Side-chain changes in a nanobody against an Oscillatoriales nuclease

Our target is a nuclease from Oscillatoriales: MNLTNLEIFEQLHEAVKGLLWMSESDYTFEALIWEFGEKISLDNEVVLKITKHSLDTPVKVIEFDSFFQWAITPKNWHNSEDADTVNRYQELVRIMKQYLSDLKVYKVGEIEIDVYIIGKTDVGDYAGLATVSIET

Our starting nanobody, numbered sequentially along its chain, is: EVQLVESGGGVVQPGGSLRLSCAASGFRIIYNSMSWVRQAPGKGPEWVSSISFDGSKTLYADSVKGRFTISRDNSKNTLYLQMNSLRPEDTALYYCAKEGVGRRGYTYSSQGTLVTVSS

Folding the sequences together gives this model.
């Protein structure tokens, strides 16, 4: 079943309610849609422009599965709260892979990194999530 | 591209009311939180109010709380600010803004609409 861009946005928004990206500081996720008036392939420059970063800002592209690998992996020392969080990440990954293709993670900046997790919708627009990762 | 155009400003007496409109084009406001910002003569920008993408959450600056009401009509791609019990200190150029996602991506209108509250 194909969802509209709005339906995808609403699914992502609900999936991340109360979920935190946990780095040196915890940050929420926000859902996003990037609708272009023409077919555009995302690259670092397009991401920098739409997110209003200077064009000389460092960008590192990470594989989607690699970025989420730790978050979706249960560990023996996890308590019940940790396990619930892992389940939330697993569901989020399932939803994103179900509705989006060519998923990539754009890490923009250094130390206080703006993270954009973006995939392509069936109609050729882009949808995903934004968060922050603190990596000193 | 992304454009925000305000209207509804004017001259009004203290205690009066105005309703500002902000028409958006180049994007659909349903995906964004939206806000109103104002700039009084000789002062810096002051945040006034914000509304979440689905309208479920509204926030107001203390200086306008109880007097101003933010709303949105997503089907018309339009943001509103109902201003009641206006005071001379509300005199300012009012802008609407598309809030960014995460820490970046904010877009402000370039023109604004002037509200003057005077006898």
């Amino acid at each position: 079943m194909n969802l509209t861009n709005l339906e995808i946005f609403e699914q992502l928004h609900e999936a991340v309610k109360g979920l935190l990206w946990m780095s040196e500081s915890d940050y929420t996720f926000e859902a996003l849609i990037w609708e272009f008036g023409e077919k555009i392939s995302l690259d670092n420059e397009v991401v920098l422009k739409i997110t209003k970063h200077s064009l000389d800002t460092p960008v590192k592209v990470i594989e989607f599965d690699s970025f989420f690998q730790w978050a979706i992996t249960p560990k023996n020392w996890h308590n019940s709260e940790d396990a619930d969080t892992v389940n939330r990440y697993q569901e989020l990954v399932r939803i994103m892979k179900q509705y989006l293709s060519d998923l990539k993670v754009y890490k923009v900046g250094e130390i206080e990194i703006d993270v954009y997790i973006i995939g392509k919708t069936d109609v050729g627009d882009y949808a995903g999530l934004a968060t922050v990762s603190i990596e000193t | 591209e992304v454009q925000l155009v305000e209207s509804g400003g004017g001259v009004v007496q203290p205690g009066g009311s105005l309703r500002l409109s902000c028409a958006a084009s180049g994007f659909r406001i349903i995906y964004n939180s939206m806000s109103w910002v104002r700039q009084a003569p000789g002062k810096g920008p002051e945040w006034v109010s914000s509304i979440s993408f689905d309208g479920s959450k509204t926030l107001y600056a203390d200086s306008v709380k109880g007097r101003f009401t933010i709303s949105r009509d997503n089907s018309k791609n339009t943001l509103y600010l109902q201003m009641n019990s206006l005071r001379p200190e509300d005199t300012a150029l009012y802008y609407c803004a598309k809030e960014g996602v995460g820490r970046r991506g904010y877009t402000y209108s370039s023109q604004g609409t002037l509200v003057t509250v005077s006898s």

Every structure and binding effect here is computed, and none has been measured.

1. Gly100Arg, applied to this nanobody, yields a much tighter predicted binder. Glycine has no lasting contact, whereas arginine hydrogen-bonds to the backbone of target Thr51. Nearby, binder Thr107 settles against target Lys52, and binder Arg104 stops leaning on target His53. The long side chain probably bridges a gap that glycine leaves open, and this becomes our baseline.

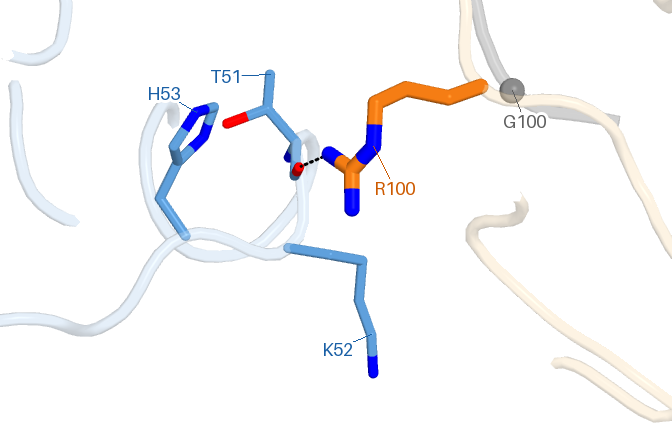
Gly100Arg is shown with the old residue in gray, the new side chain in orange, and target Thr51, Lys52 and His53 in blue. Here and below, any dashes link polar atoms that lie close in one sampled model; the text follows the consensus of the predictions, so the two can differ.

2. Arg28Pro seems to diminish predicted affinity sharply. Arginine forms a salt bridge with target Glu35, which proline only grazes. Losing that charge pair is the likely cost, although proline may also constrain the loop. We keep the baseline.

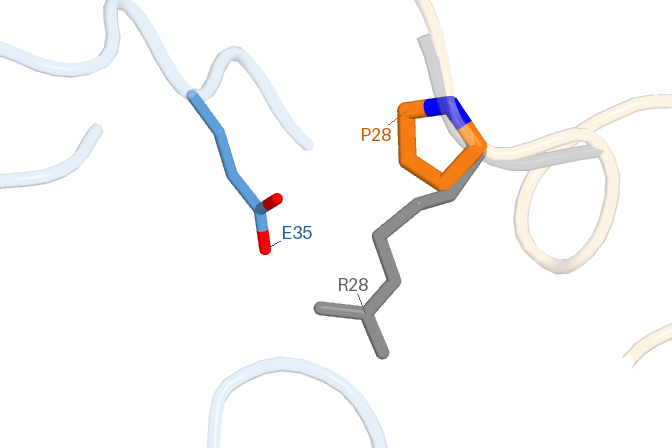
Arg28Pro is shown beside target Glu35.

3. Taken as a pair, Val101Lys+Thr107Asp appears to favor binding in the model. Lysine keeps valine's contacts with target Glu30 and Leu32 and adds a hydrogen bond to the backbone of Ala31 on that strand. Aspartate, like threonine, rests against target Lys52, while binder Arg103 leaves target Val132. Each new charge has an opposite charge nearby, so either mutation could be helping. Both join the baseline.

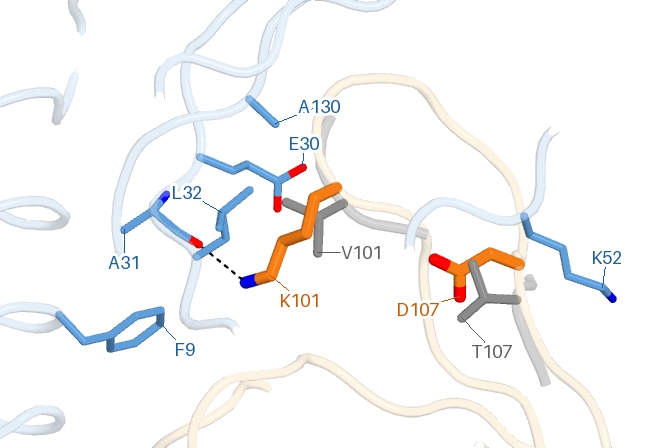
Val101Lys+Thr107Asp is shown with target Glu30, Ala31, Leu32 and Lys52.

4. Phe53Tyr+Lys101Val yields a looser predicted binder than the baseline. Tyrosine keeps the ring contacts with Phe9 and His13 on a target helix and also reaches its Glu10. Valine gives up the bond to target Ala31, and binder Arg100 loses its bond to target Thr51. Those losses plausibly outweigh the added contact, and we take neither mutation.

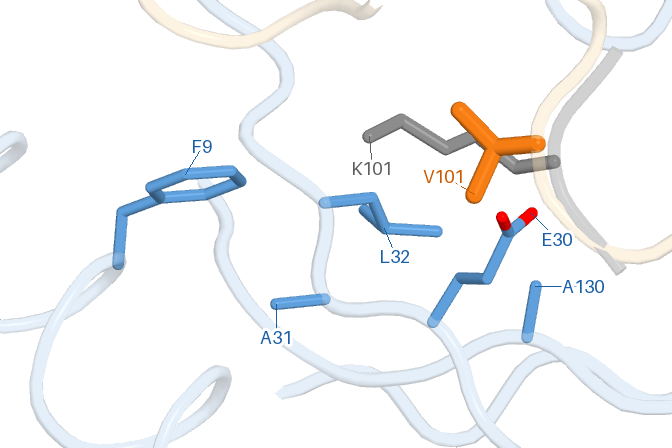
Lys101Val is shown with target Glu30, Ala31 and Leu32.

5. Tyr31Phe+Arg100His seems to reduce computed affinity. Phenylalanine still nestles among target Asn5, Leu6, Phe9, Ile33 and Glu35, but has no hydroxyl to hydrogen-bond with Glu35. Histidine loses the bond to target Thr51 and merely brushes target Glu30, while binder Arg103 loses its salt bridge to target Glu112. Either mutation could be responsible, and the baseline stands.

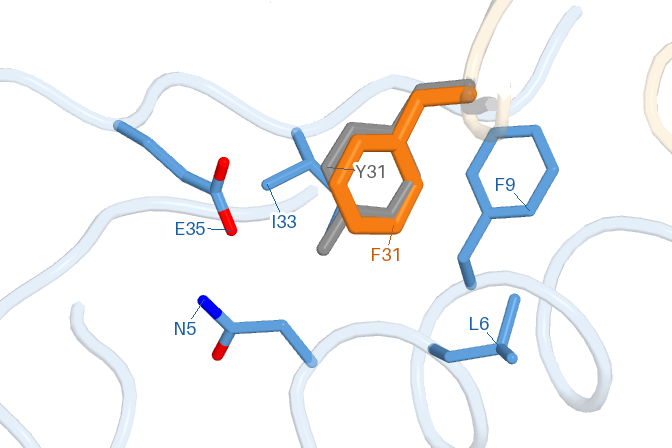
Tyr31Phe is shown among target Asn5, Leu6, Phe9, Ile33 and Glu35.

6. Taken together, Arg103Ser+Asp107Ser+Tyr108Phe appears to disfavor predicted binding strongly. The variant cannot be placed reliably, so we reason from the baseline, which we keep. There, binder Arg103 forms salt bridges with target Glu112 and Asp114 and bonds to the Glu112 backbone, while binder Asp107 and Tyr108 lie against target Lys52. A short, neutral serine facing those two acids is a likely problem, though its effect is not isolated.

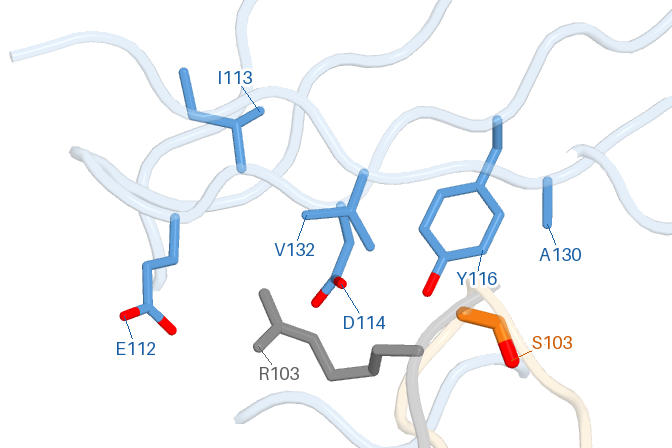
Arg103Ser is laid onto the baseline pose, near target Glu112, Asp114 and Val132.

7. Ile30Leu+Gly102Lys+Asp107Tyr yields a far looser predicted binder, with no dependable bound arrangement. In the baseline, binder Ile30 touches target Leu6, binder Gly102 makes a backbone hydrogen bond to target Glu30, and binder Asp107 meets target Lys52. Lysine may be too long for the space around glycine, and tyrosine removes a complementary charge. We carry none of these forward.

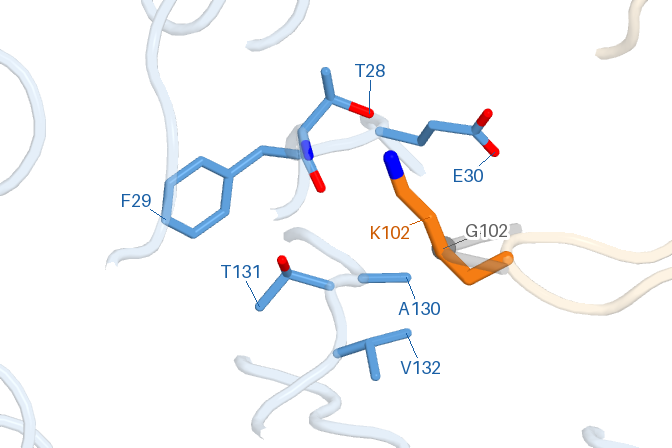
Gly102Lys is shown with target Glu30, Ala130, Thr131 and Val132.

8. Lys101Glu+Arg103Lys seems to lower modelled affinity greatly. Glutamate keeps only target Leu32, losing target Glu30 and Ala31, perhaps through repulsion between the two acids. Binder Gly102 also loses its backbone bond. The new lysine holds none of arginine's contacts, which suggests that positive charge alone may not satisfy target Glu112 and Asp114. The baseline stays.

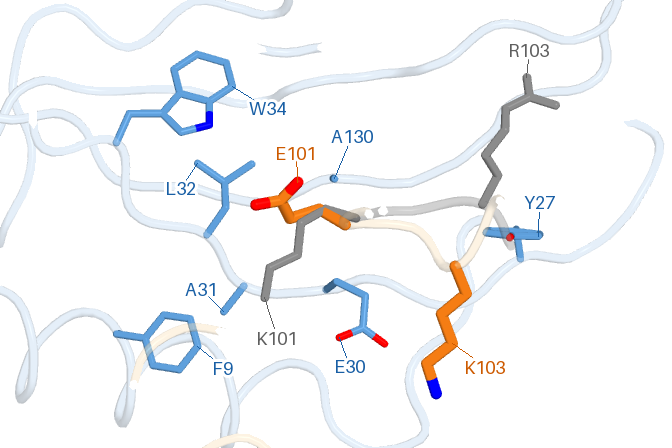
Lys101Glu+Arg103Lys is shown with target Tyr27, Glu30, Ala31 and Leu32.

9. In combination, Lys101Glu+Tyr108Pro appears to disfavor computed binding heavily. There is no trustworthy pose from which to read new contacts. Glutamate again replaces a lysine beside the acidic target Glu30, and proline removes a ring that rests on target Lys52. Both are plausible liabilities, and neither is kept.

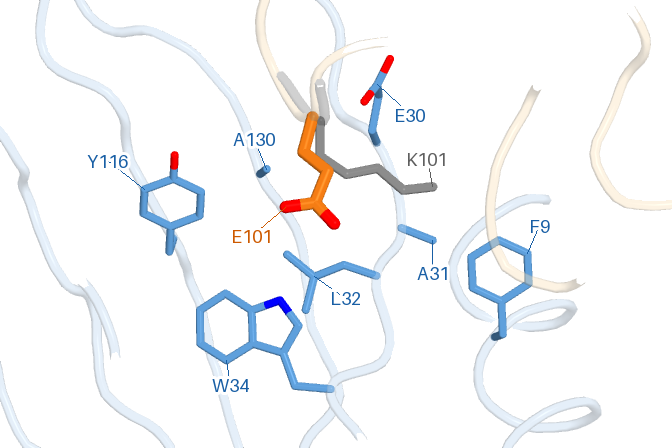
Lys101Glu is shown near target Glu30, Ala31 and Leu32.

10. Gly102Pro, applied to the baseline, yields a looser predicted binder. Proline gains contact with target Asp114, Tyr116, Ala130, Thr131 and Val132, but it lacks an amide hydrogen, and the backbone bond to target Glu30 disappears. Binder Lys101 and Arg104 gain links to target Tyr116 and Asp114, respectively, while binder Arg100, Lys101 and Arg103 lose their holds on target Thr51, Leu32 and the Glu112 backbone. The extra packing apparently cannot pay for this rearrangement, so glycine stays.

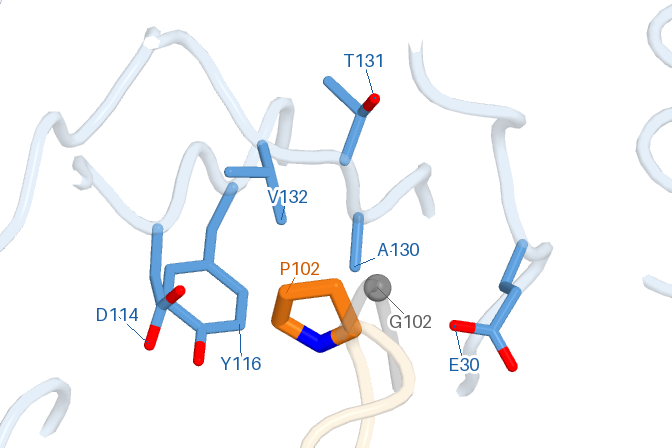
Gly102Pro is shown with target Glu30, Asp114, Tyr116 and Val132.

11. Tyr31Ser seems to cut predicted affinity severely, leaving no convincing placement on the target. Tyrosine spans the target's helix residues Asn5, Leu6 and Phe9 and the neighboring Ile33 and Glu35. Serine retains a hydroxyl, but presumably can neither cover that surface nor reach Glu35. We keep tyrosine.

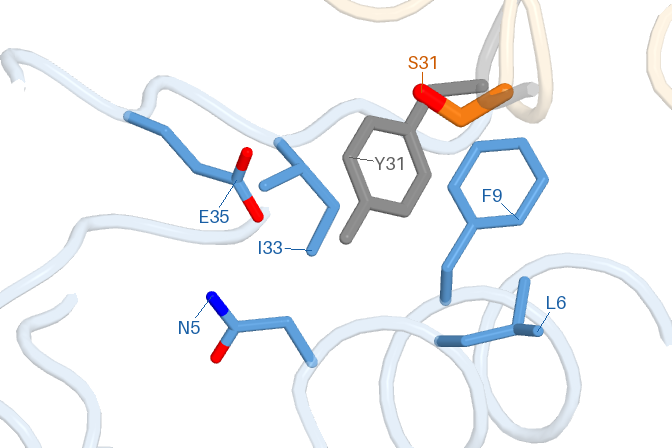
Tyr31Ser is laid onto the baseline pose, among target Asn5, Leu6, Phe9, Ile33 and Glu35.

12. Taken together, Arg28Asn+Phe53Ile+Gly102Tyr appears to disfavor modelled binding greatly, and the pose is too uncertain to interpret. These mutations remove the charge paired with target Glu35, take away the ring against target Phe9 and His13, and put a bulky side chain near target Glu30. We cannot divide the blame, and the baseline is unchanged.

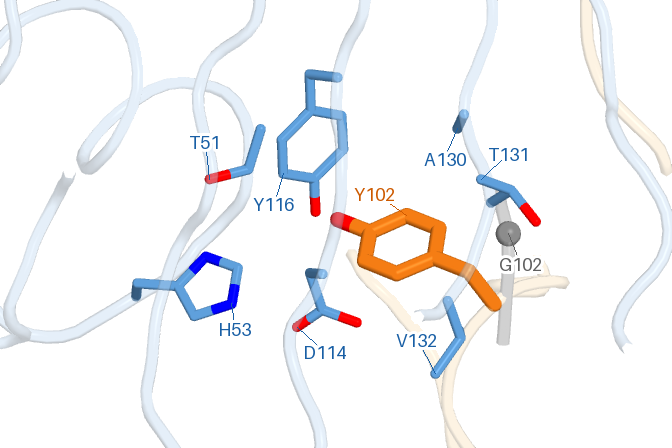
Gly102Tyr is laid onto the baseline pose, near target Asp114, Tyr116, Ala130 and Val132.

13. Ile30Arg+Phe53Tyr+Lys101Pro yields a binder expected to be looser. Arginine still touches target Leu6, and tyrosine again adds target Glu10. Proline, however, trades target Glu30, Ala31 and Leu32 for Ala130. Binder Arg103 gains target Val132, while binder Arg100 lets go of target Thr51. Losing lysine's hold on the strand is a plausible cause, and we stay with the baseline.

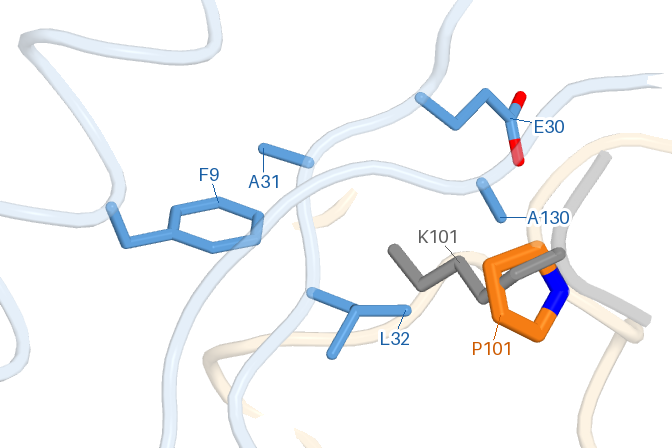
Lys101Pro is shown with target Glu30, Ala31, Leu32 and Ala130.

14. Ile30Leu+Phe53Tyr+Gly102Val seems to enhance predicted affinity. Leucine keeps target Leu6, and tyrosine adds target Glu10. Valine preserves the backbone bond to target Glu30 while fitting against target Tyr27, Glu30, Ala130, Thr131 and Val132. Binder Arg100 swaps target Thr51 for a salt bridge with target Asp114, and binder Arg103 shifts its packing from Asp114 to Val132 while keeping its salt bridges. Filling space without breaking the backbone bond may explain the gain, though valine's share is not isolated. All three enter the baseline.

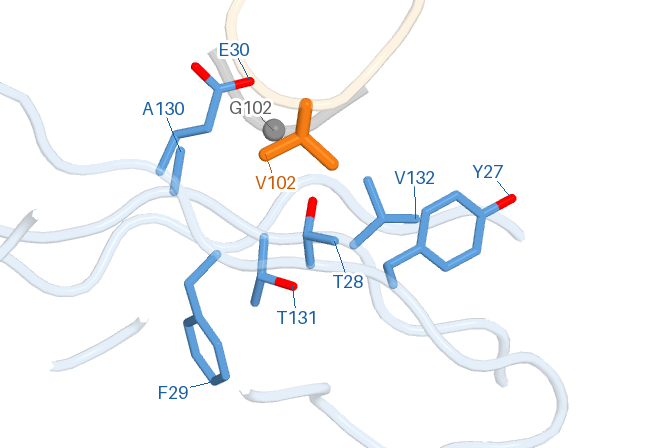
Gly102Val is shown with target Tyr27, Glu30, Ala130, Thr131 and Val132.

15. Taken on its own, Val102Leu appears to disfavor predicted binding strongly. Leucine keeps the backbone bond, but its packing moves from target Tyr27 and Glu30 to target Asp114 and Tyr116. Binder Arg100 loses its salt bridge to Asp114, and binder Arg103 leaves target Val132. One extra carbon may be enough to crowd these arginines, so valine stays.

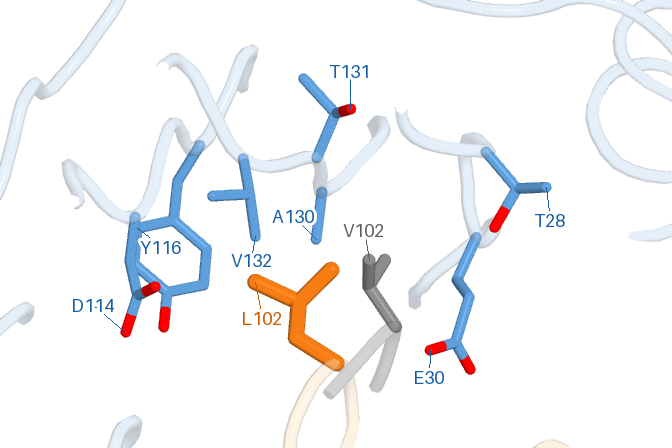
Val102Leu is shown with target Glu30, Asp114, Tyr116 and Val132.

16. Val102Pro yields a much looser binder in the model. Proline also shifts toward target Asp114 and Tyr116, and it forfeits the backbone bond to target Glu30. Binder Lys101 exchanges target Leu32 for a backbone bond to Tyr116, binder Arg103 gains bonds to Glu30 but releases the target's Glu112 backbone, and binder Arg100 loses its salt bridge. The new contacts appear to be poor substitutes, and we keep the baseline.

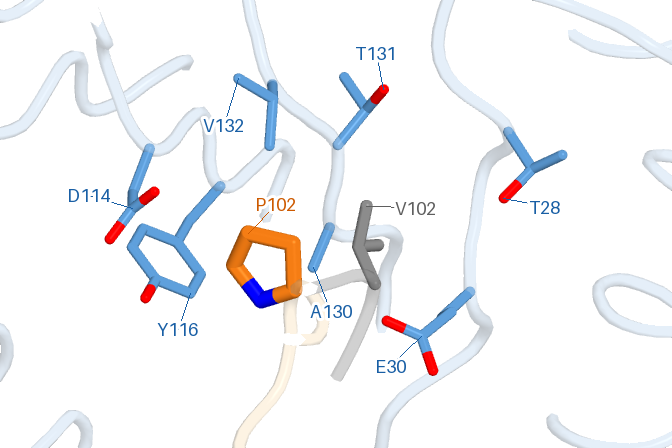
Val102Pro is shown with target Glu30, Asp114, Tyr116 and Ala130.

17. Arg100Asn+Val102Tyr+Arg103Ile seems to diminish computed affinity greatly. Asparagine and isoleucine hardly reach the target, so the salt bridges to its Glu112 and Asp114 vanish. The nanobody shifts, and tyrosine bonds to target Thr28 and Tyr116. Binder Lys101 trades its earlier contacts for a backbone bond to target Glu30, and binder Arg104 and Asp107 gain interactions with target Lys52. These gains apparently do not compensate, and the baseline holds.

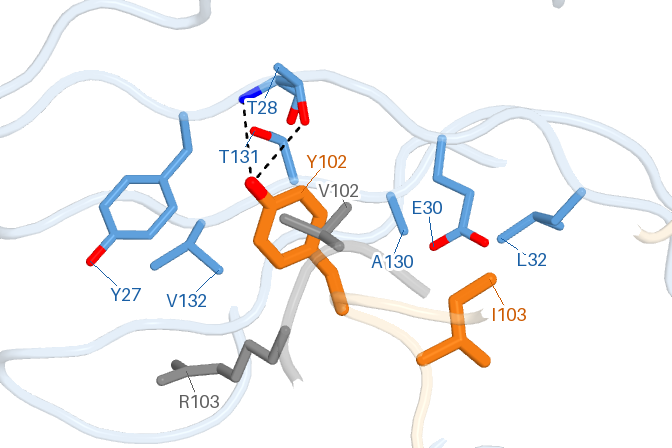
Val102Tyr+Arg103Ile is shown with target Thr28, Glu30, Ala130 and Val132.

The best design overall comes from step 14. It carries Ile30Leu+Phe53Tyr+Gly100Arg+Val101Lys+Gly102Val+Thr107Asp and is predicted to bind far better than the start: EVQLVESGGGVVQPGGSLRLSCAASGFRILYNSMSWVRQAPGKGPEWVSSISYDGSKTLYADSVKGRFTISRDNSKNTLYLQMNSLRPEDTALYYCAKERKVRRGYDYSSQGTLVTVSS

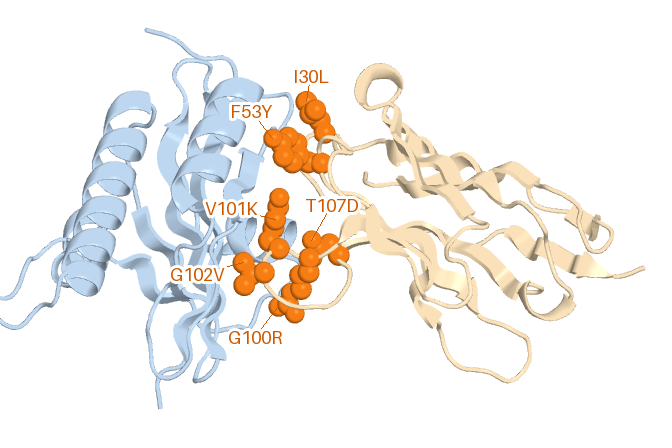
The whole final complex is shown with the target in pale blue, the binder in pale orange, and side chains that differ from the start as orange spheres.

So what does this target want? Around its helix and Glu35, the predictions favor a binder with arginine at 28 for the salt bridge and tyrosine at 31 for broad packing and a hydrogen bond. Binder Leu30 and Tyr53 cover more of the helix, though neither has a separately established advantage.

Along the target's strands, the predictions favor binder arginines at 100 and 103, facing the acidic patch of target Glu112 and Asp114. Between them, the preferred binder has lysine at 101 and a compact valine at 102, which packs while keeping its backbone bond to target Glu30. Binder Asp107 and Tyr108 rest on target Lys52, with their individual contributions unresolved.

The clearest things to avoid in the binder are proline at 28 or 102, serine at 31, glycine at 100 and leucine at 102. Combined mutations also argue, less directly, against glutamate or proline at 101, lysine or tyrosine at 102, and replacing Arg103.